# Reading a minibinder's interface with an Actinomycetes carrier domain

The starting design is a 67-residue minibinder that lays two helices against its target, a carrier domain-containing protein from Actinomycetes.

Target sequence: MTQQTVTTAVEYHAQVSQIVNEELELEDGELTDSGHFIDDYDSDSLSLITVVSRIEKELGVAIPKTELGELFNLRLLVDAVVQYAKERADG

Starting design: SPGAIAEIQYVKRIIMRPFNAIVKKTFLNFPDSDDDKTIAELKKFRRVVMPILSTEIEKIRKKYGLN

Predicted structure:
């Protein structure tokens, strides 16, 4: 399979969006790349940790929980997933 | 109403701050624990906390004549 950084990021964006939508109980179209998880979606620390735990279990990508305070919107979270996926692949 | 918004934000901060601190401390102090079990237990605590928050927000809404 031809690997494209954009294609991989698009696939992660879709998968991460689904997890976030489910854990934050968001309606279709409510989630945006720039929406702040706490300020715009009324999230809390437990919901964000749960999202990261699901990402690790379902996508195989481990994000250190100490970084969650910096990953406050979907774009930042997907970027971190892409980053740590590259470290796992060592490719 | 700006006054209602400010009081609701304050009550959210007061009630949720101890809960968020417990969550952070739990994962910092027990990094090798079973995340699934730990998350399930903390969700039980959140179910106790959220009705308290809802009650306080309702009191504020009634104070300001809001629905």
């Amino acid at each position: 399979m031809t690997q494209q950084t954009v294609t991989t990021a698009v696939e992660y964006h879709a998968q991460v969006s689904q997890i976030v939508n489910e854990e934050l109980e968001l309606e279709d179209g409510e989630l945006t790349d720039s929406g702040h998880f706490i300020d715009d979606y009324d999230s809390d620390s437990l919901s964000l940790i749960t999202v990261v735990s699901r990402i690790e279990k379902e996508l195989g990508v481990a994000i250190p929980k100490t970084e969650l305070g910096e990953l406050f919107n979907l774009r930042l979270l997907v970027d971190a997933v892409v980053q740590y996926a590259k470290e796992r692949a060592d490719g | 109403s700006p006054g209602a918004i400010a009081e609701i934000q304050y009550v959210k901060r007061i009630i949720m701050r101890p809960f968020n601190a417990i969550v952070k401390k739990t994962f910092l102090n027990f990094p090798d624990s079973d995340d699934d079990k730990t998350i399930a237990e903390l969700k039980k605590f959140r179910r106790v906390v959220m009705p308290i928050l809802s009650t306080e927000i309702e009191k504020i809404r009634k104070k300001y004549g809001l629905n």

All structures and shifts in binding described here are computed predictions, unconfirmed by measurement.

On binder helix 1, Lys12 forms a salt bridge with target Asp42, Met16 rests on target Asp44, and Asn20 hydrogen-bonds to the backbone of target Ser45. Binder Phe19 and Val23 meet target Leu46, while binder Phe27 lies against target Ile49 and Lys65.

On helix 2, binder Ile39, Leu42, Lys43 and Arg46 also gather around target Leu46. Binder Asp35, Asp36, Lys43 and Arg46 form salt bridges with target Lys65, Lys57, Glu23 and Asp44, respectively.

Each design below changes the incumbent, the best binder so far, and is compared with it.

## F19V and F27W

Do F19V and F27W affect how the binder binds? They seem to: predicted binding weakens greatly, and the design has no reliable pose. Valine offers less surface than Phe19 for covering target Leu46, while tryptophan may be too bulky for Phe27's place beside target Ile49 and Lys65. Either could be responsible.

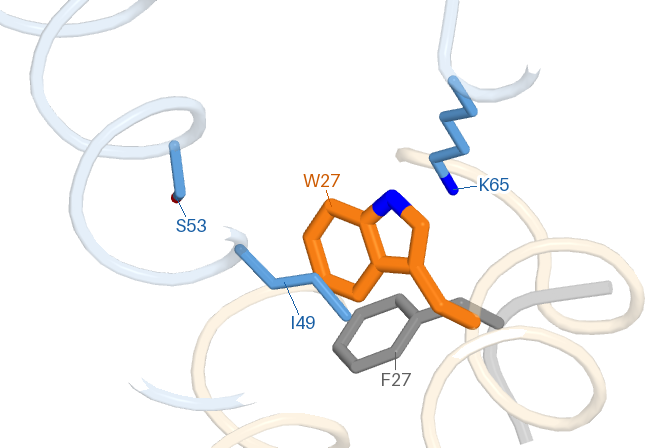
F27W beside target Ile49, Ser53 and Lys65, with the old side chain gray, the new one orange and target residues blue. Throughout, dashed lines are the polar contacts of just the one model drawn; only those that persist from model to model count as bonds in the text.

## M16L and N20S

Is the M16L, N20S design affinity-enhancing, affinity-reducing or neutral? Affinity-reducing, by prediction, and its placement is uncertain. Serine may be too short to reproduce Asn20's hydrogen bond to target Ser45, and branched leucine may fit target Asp44 differently from flexible Met16.

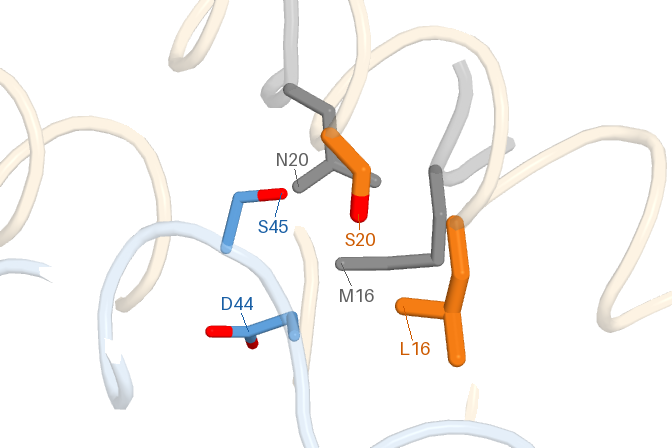
N20S and M16L with target Asp44 and Ser45.

## F27Y and K43A

What verdict would you give F27Y with K43A? Unfavourable; modelled binding goes down, and no dependable pose emerges. Tyrosine adds a hydroxyl to the ring beside target Ile49. Alanine cannot make Lys43's salt bridge to target Glu23 and offers less surface to target Leu46.

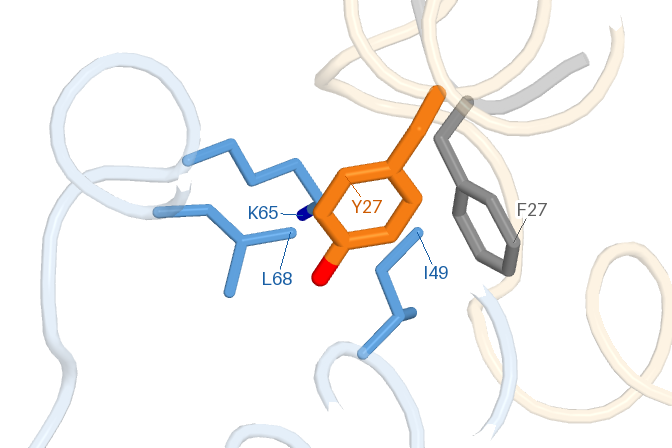
F27Y with target Ile49, Lys65 and Leu68.

## K12L and F27D

Are K12L and F27D a gain-of-affinity pair? No, they sharply reduce predicted affinity and leave the binding geometry unresolved. Leucine lacks the charge that pairs Lys12 with target Asp42. Aspartate replaces Phe27's ring with a charge, probably a poor match for nonpolar target Ile49.

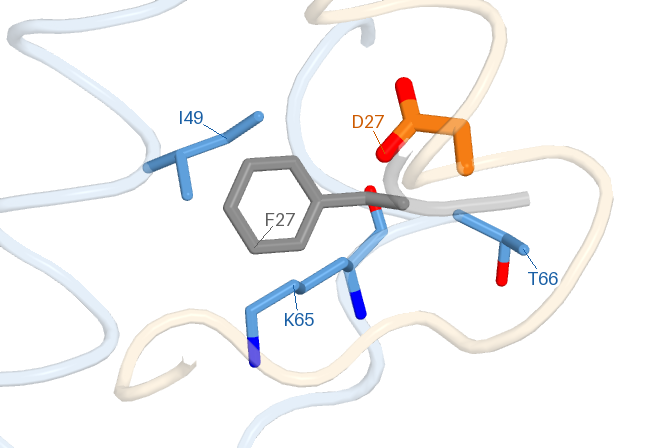
F27D laid onto the incumbent's pose, with target Ile49, Lys65 and Thr66.

## R17G and F30A

Can you tell whether R17G and F30A damage the interface? They are predicted to benefit binding instead. Neither binder position, 17 in helix 1 or 30 in the loop, keeps a steady contact with the target before or after, so the contacts do not explain the gain. This design becomes the incumbent, and both changes carry forward.

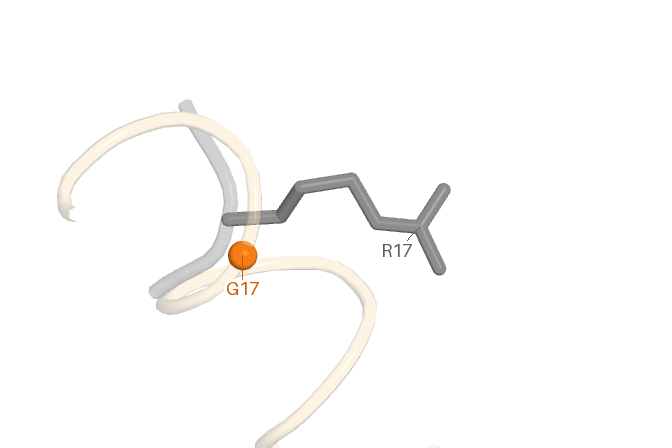
R17G, with no target residue near enough to draw.

## N20H and F27Y

Do N20H and F27Y alter binding? Apparently so: predicted binding weakens. His20 touches target Asp44 and hydrogen-bonds to Ser45, but lacks Asn20's bond to that serine's backbone. Tyr27 keeps the ring's neighbours, adding target Leu68 and a backbone hydrogen bond to Lys65. Binder Leu28 gains target Lys65, while binder Met16 leaves target Asp44. New contacts need not outweigh those lost.

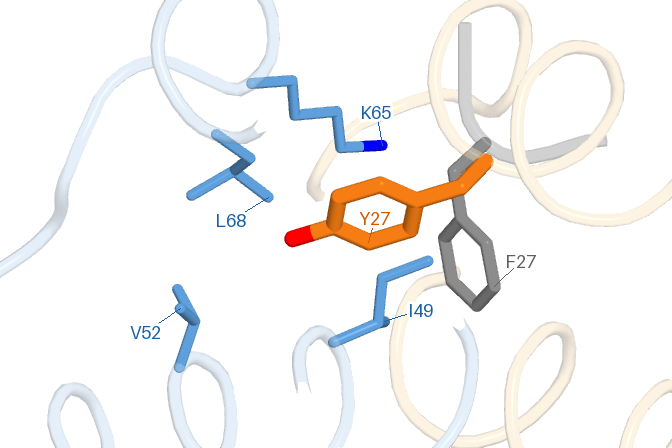
F27Y with target Ile49, Val52, Lys65 and Leu68.

## N20S and D36Y

How would you classify N20S with D36Y? Strongly affinity-reducing in the prediction, with no trustworthy pose. Serine shortens the side chain that reaches the backbone of target Ser45, and tyrosine removes the charge pairing Asp36 with target Lys57. Each helix may thus lose a polar anchor.

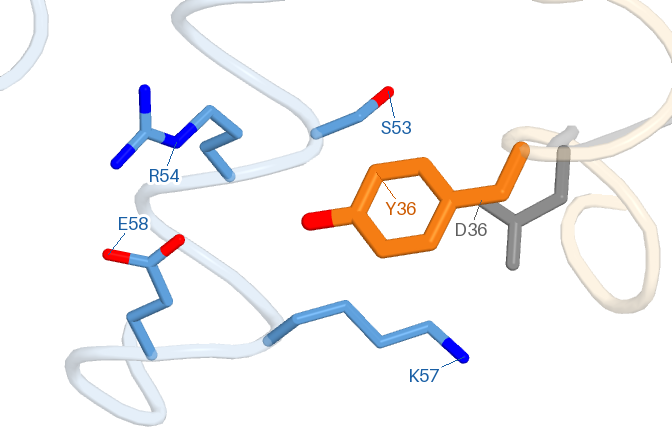
D36Y with target Ser53, Arg54, Lys57 and Glu58.

## N20K and R46Y

What is your verdict on N20K with R46Y? Unfavourable; computed binding falls steeply, and the binder cannot be placed reliably. Binder Arg46 pairs with target Asp44, lies on Leu46 and hydrogen-bonds to Ser47, a combination tyrosine is unlikely to reproduce. Lysine also replaces Asn20's compact amide beside target Ser45 with a long, charged chain.

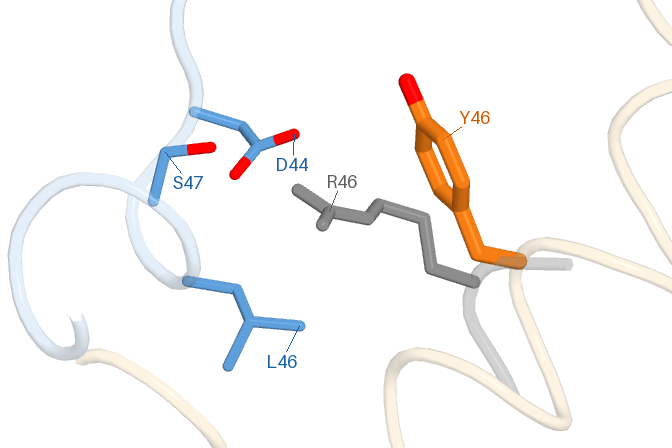
R46Y laid onto the incumbent's pose, with target Asp44, Leu46 and Ser47.

## K24M and E58R

Do K24M and E58R bring a gain of affinity? Yes, predicted affinity improves greatly. Where Lys24 touches target Ser45, Met24 reaches target Leu68, a suitable partner for its nonpolar chain. Binder Phe19 now meets target Asp44 as binder Met16 leaves it. Binder Asn20 adds a hydrogen bond to target Ser45, and binder Phe27 a backbone one to target Lys65.

Position 58 has no lasting target contact as either residue. Met24 is therefore the more visible explanation, although its effect is not isolated. Both changes carry forward in the new incumbent.

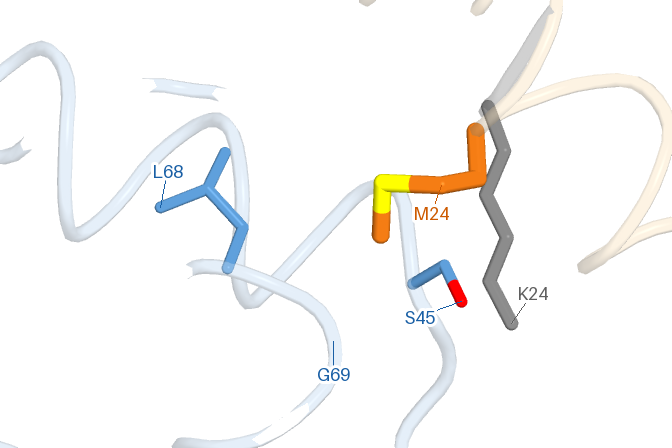
K24M with target Ser45, Leu68 and Gly69.

## K12Y and F19K

Would K12Y and F19K damage the interface? Yes, binding is expected to suffer badly, and the pose is uncertain. Tyrosine cannot keep Lys12's salt bridge to target Asp42. Lysine might seem a good partner for target Asp44, but it sacrifices the broad Phe19 ring that rests there.

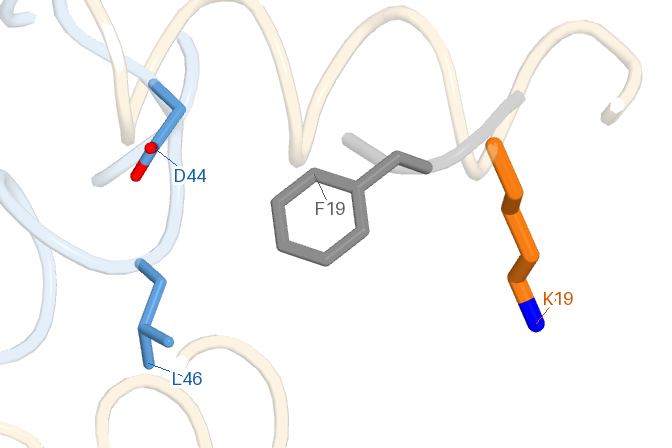
F19K laid onto the incumbent's pose, with target Asp44 and Leu46.

## F19N and M24Q

Do F19N and M24Q affect binding? They seem to: modelled binding weakens severely, with no settled arrangement. Both exchange nonpolar side chains for polar amides, plausibly giving up Phe19's packing against target Asp44 and Met24's against target Leu68.

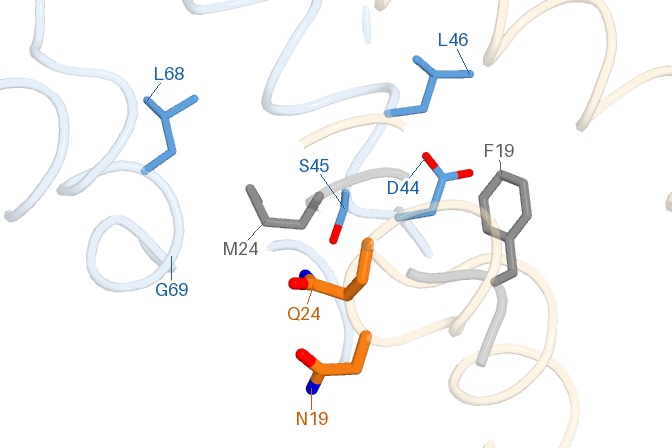
M24Q and F19N laid onto the incumbent's pose, with target Asp44, Ser45, Leu46 and Leu68.

## N20T and F27D

Is N20T with F27D affinity-enhancing, affinity-reducing or neutral? Heavily affinity-reducing, as computed, and no reliable complex emerges. Threonine may not reach Asn20's hydrogen-bond partners on target Ser45. Small, charged aspartate is unlikely to replace Phe27 across target Ile49, Lys65 and Leu68, despite the lysine's opposite charge.

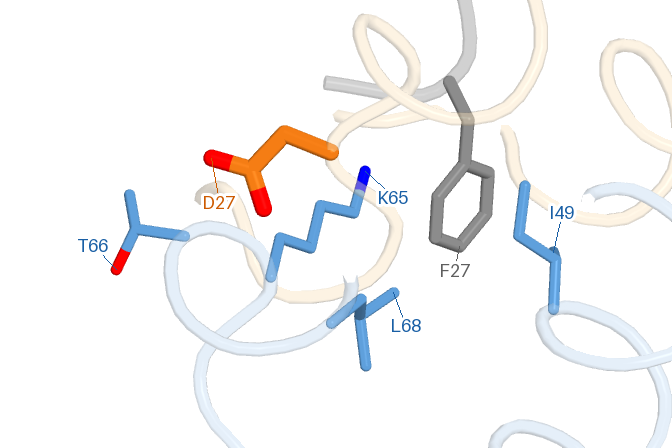
F27D laid onto the incumbent's pose, with target Ile49, Lys65, Thr66 and Leu68.

## N20T and I39L

What verdict fits N20T with I39L? Unfavourable; predicted binding goes far down. Thr20 only grazes target Ser45, losing Asn20's hydrogen bonds there and its contact with target Asp44. Leu39 meets target Ile49 as Ile39 does, which suggests, without proving, that position 20 accounts for more of the loss.

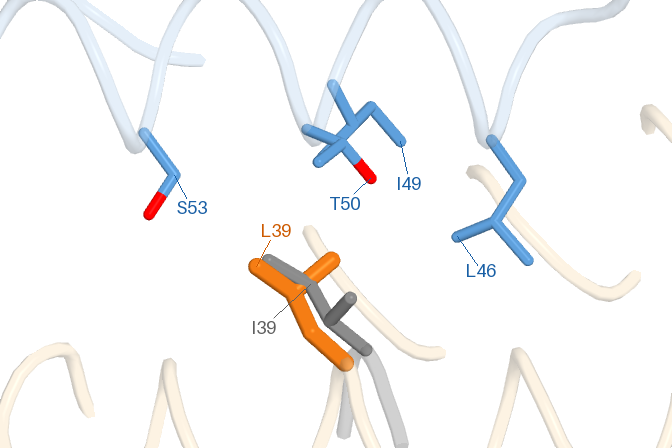
I39L with target Leu46, Ile49, Thr50 and Ser53.

## D35L and L42I

Are D35L and L42I a gain-of-affinity pair? No, they greatly reduce modelled affinity. Asp35's salt bridge with target Lys65 gives way to a glancing contact between Leu35 and target Ser53. Ile42 stays on target Leu46, and binder Asn20 gains a backbone hydrogen bond to target Ser45. The lost charge pair is the likelier cause, though isoleucine's branching could matter.

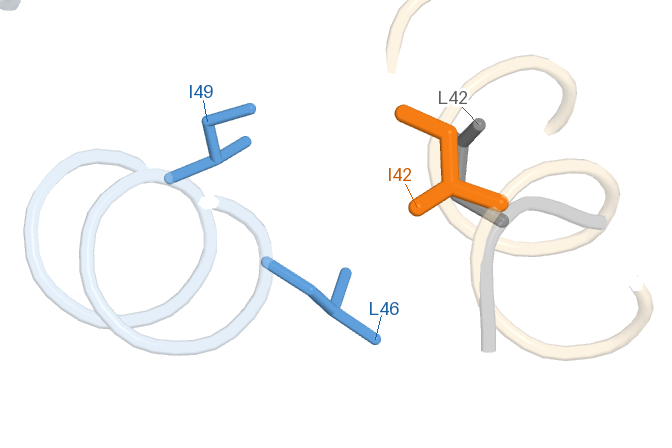
L42I with target Leu46 and Ile49.

## N20H and D36L

Can you tell whether N20H and D36L harm the interface? Yes, predicted binding suffers greatly. His20 again bonds to target Ser45 without holding its backbone, and Leu36 touches target Lys57 without Asp36's salt bridge. Binder Lys12 and Phe19 lose target Asp42 and Asp44, while binder Ile39 and Lys43 gain target Thr50 and Glu23, suggesting that the binder shifts.

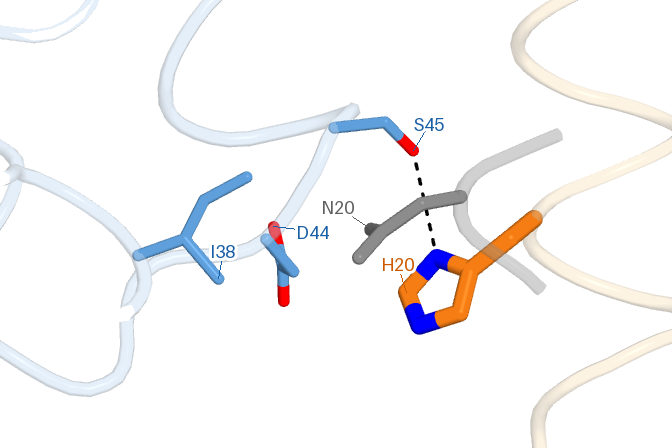
N20H with target Ile38, Asp44 and Ser45.

## N20E and L28W

Do N20E and L28W influence binding? It seems so: computed binding is much weaker. Glu20 retains the hydrogen bonds to target Ser45 but brings a probably repulsive negative charge near target Asp44. Trp28 contacts target Thr66 in place of Lys65.

Binder Phe19 loses target Asp44, and binder Phe27 loses target Leu68 and its backbone bond to Lys65. New contacts from binder Ile39 and Lys43 to target Thr50, and from Lys43 to target Glu23, apparently cannot compensate.

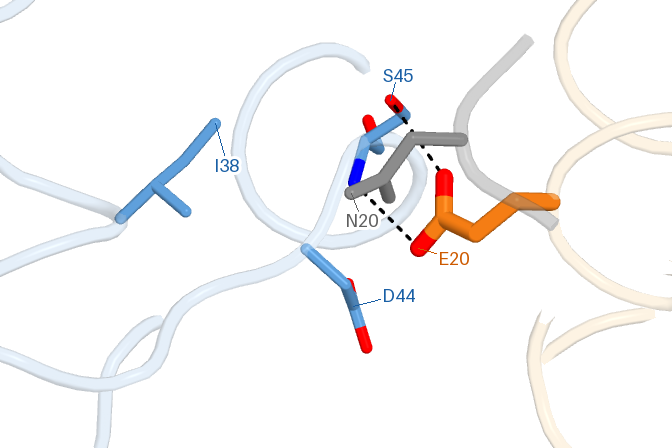
N20E with target Ile38, Asp44 and Ser45.

## P31D and D36W

How would you classify P31D with D36W? About neutral in predicted affinity, so the incumbent stays. Pro31 only brushes target Lys65, and Asp31 has no steady target partner. Trp36 trades the salt bridge for packing across target Ser53, Arg54 and Lys57. That broader contact may offset both the lost pairing and binder Asp35's new proximity to like-charged target Glu56.

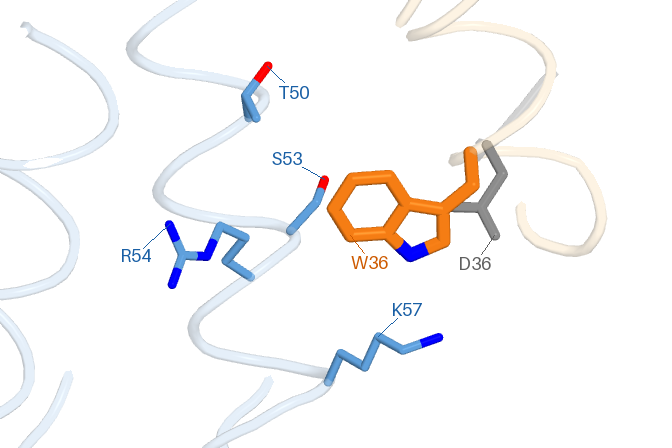
D36W with target Thr50, Ser53, Arg54 and Lys57.

## F27I and D36E

What verdict would you give F27I with D36E? Unfavourable; expected binding goes down. Glu36 preserves the salt bridge to target Lys57. Ile27 still touches target Ile49 and Lys65 but loses Leu68 and the backbone hydrogen bond, perhaps because it lacks the ring's reach. Binder Met24 gains target Ser45 and Ile49, but binder Asn20 leaves target Asp44 and binder Ala30 loses its backbone bond to target Lys65.

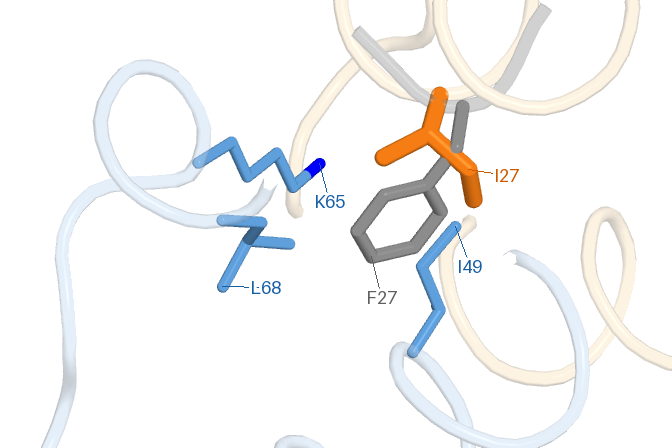
F27I with target Ile49, Lys65 and Leu68.

## L28K and R46L

Do L28K and R46L give a gain of affinity? No, predicted affinity drops sharply, leaving no dependable pose. Lysine puts a positive charge where Leu28 touches target Lys65, which may repel it. Leucine might preserve Arg46's contact with target Leu46, but cannot supply its salt bridge to Asp44 or side-chain hydrogen bonding to Ser47.

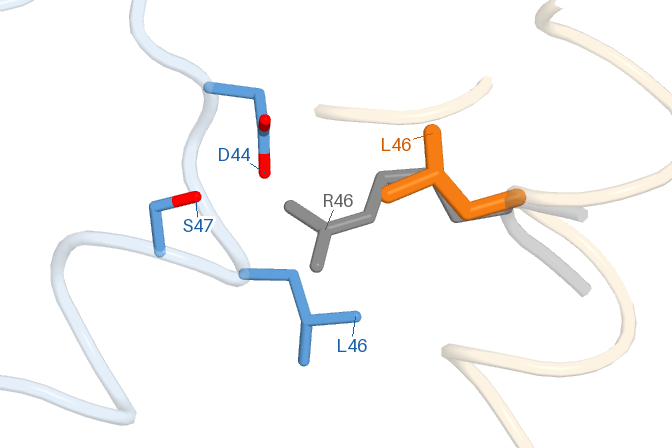
R46L with target Asp44, Leu46 and Ser47.

## The best design

The best design carries R17G, K24M, F30A and E58R. It is predicted to bind far better than the start, with a confidently modelled interface.

Final sequence: SPGAIAEIQYVKRIIMGPFNAIVMKTFLNAPDSDDDKTIAELKKFRRVVMPILSTEIRKIRKKYGLN

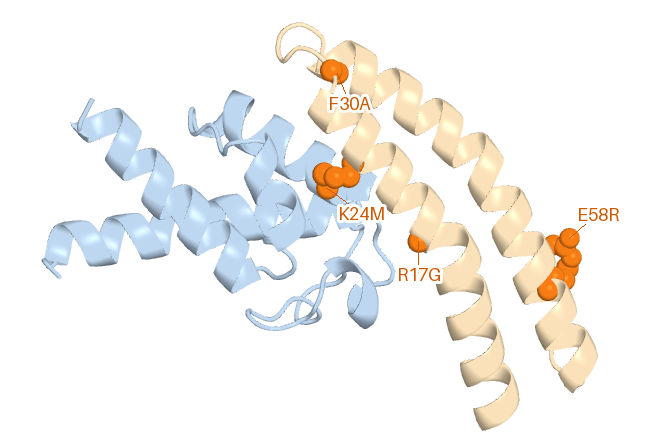
The whole final complex, with the target pale blue, the binder pale orange and side chains that differ from the start as orange spheres.

## What this target wants from a binder

The predictions favor nonpolar packing on target Leu46, Ile49 and Leu68, bordered by matched charges. Because the changes come in pairs, individual preferences remain inferences.

On binder helix 1, they favor phenylalanine at 19 and 27, methionine at 24, and nonpolar Val23 and Leu28. Position 20 appears to need asparagine's compact, neutral amide for bonding to target Ser45; every design replacing it fares worse. On helix 2, Ile39 and Leu42 complete the packing.

Around this patch, they favor positive binder Lys12 and Arg46 facing target Asp42 and Asp44, and negative binder Asp32 and Asp35 facing target Lys65. Binder Asp36 suits target Lys57, though tryptophan appears tolerable there.

The predictions argue against resizing the two phenylalanines, making the packing residues polar, removing salt bridges without compensation, and placing like charges beside target Asp44 or Lys65.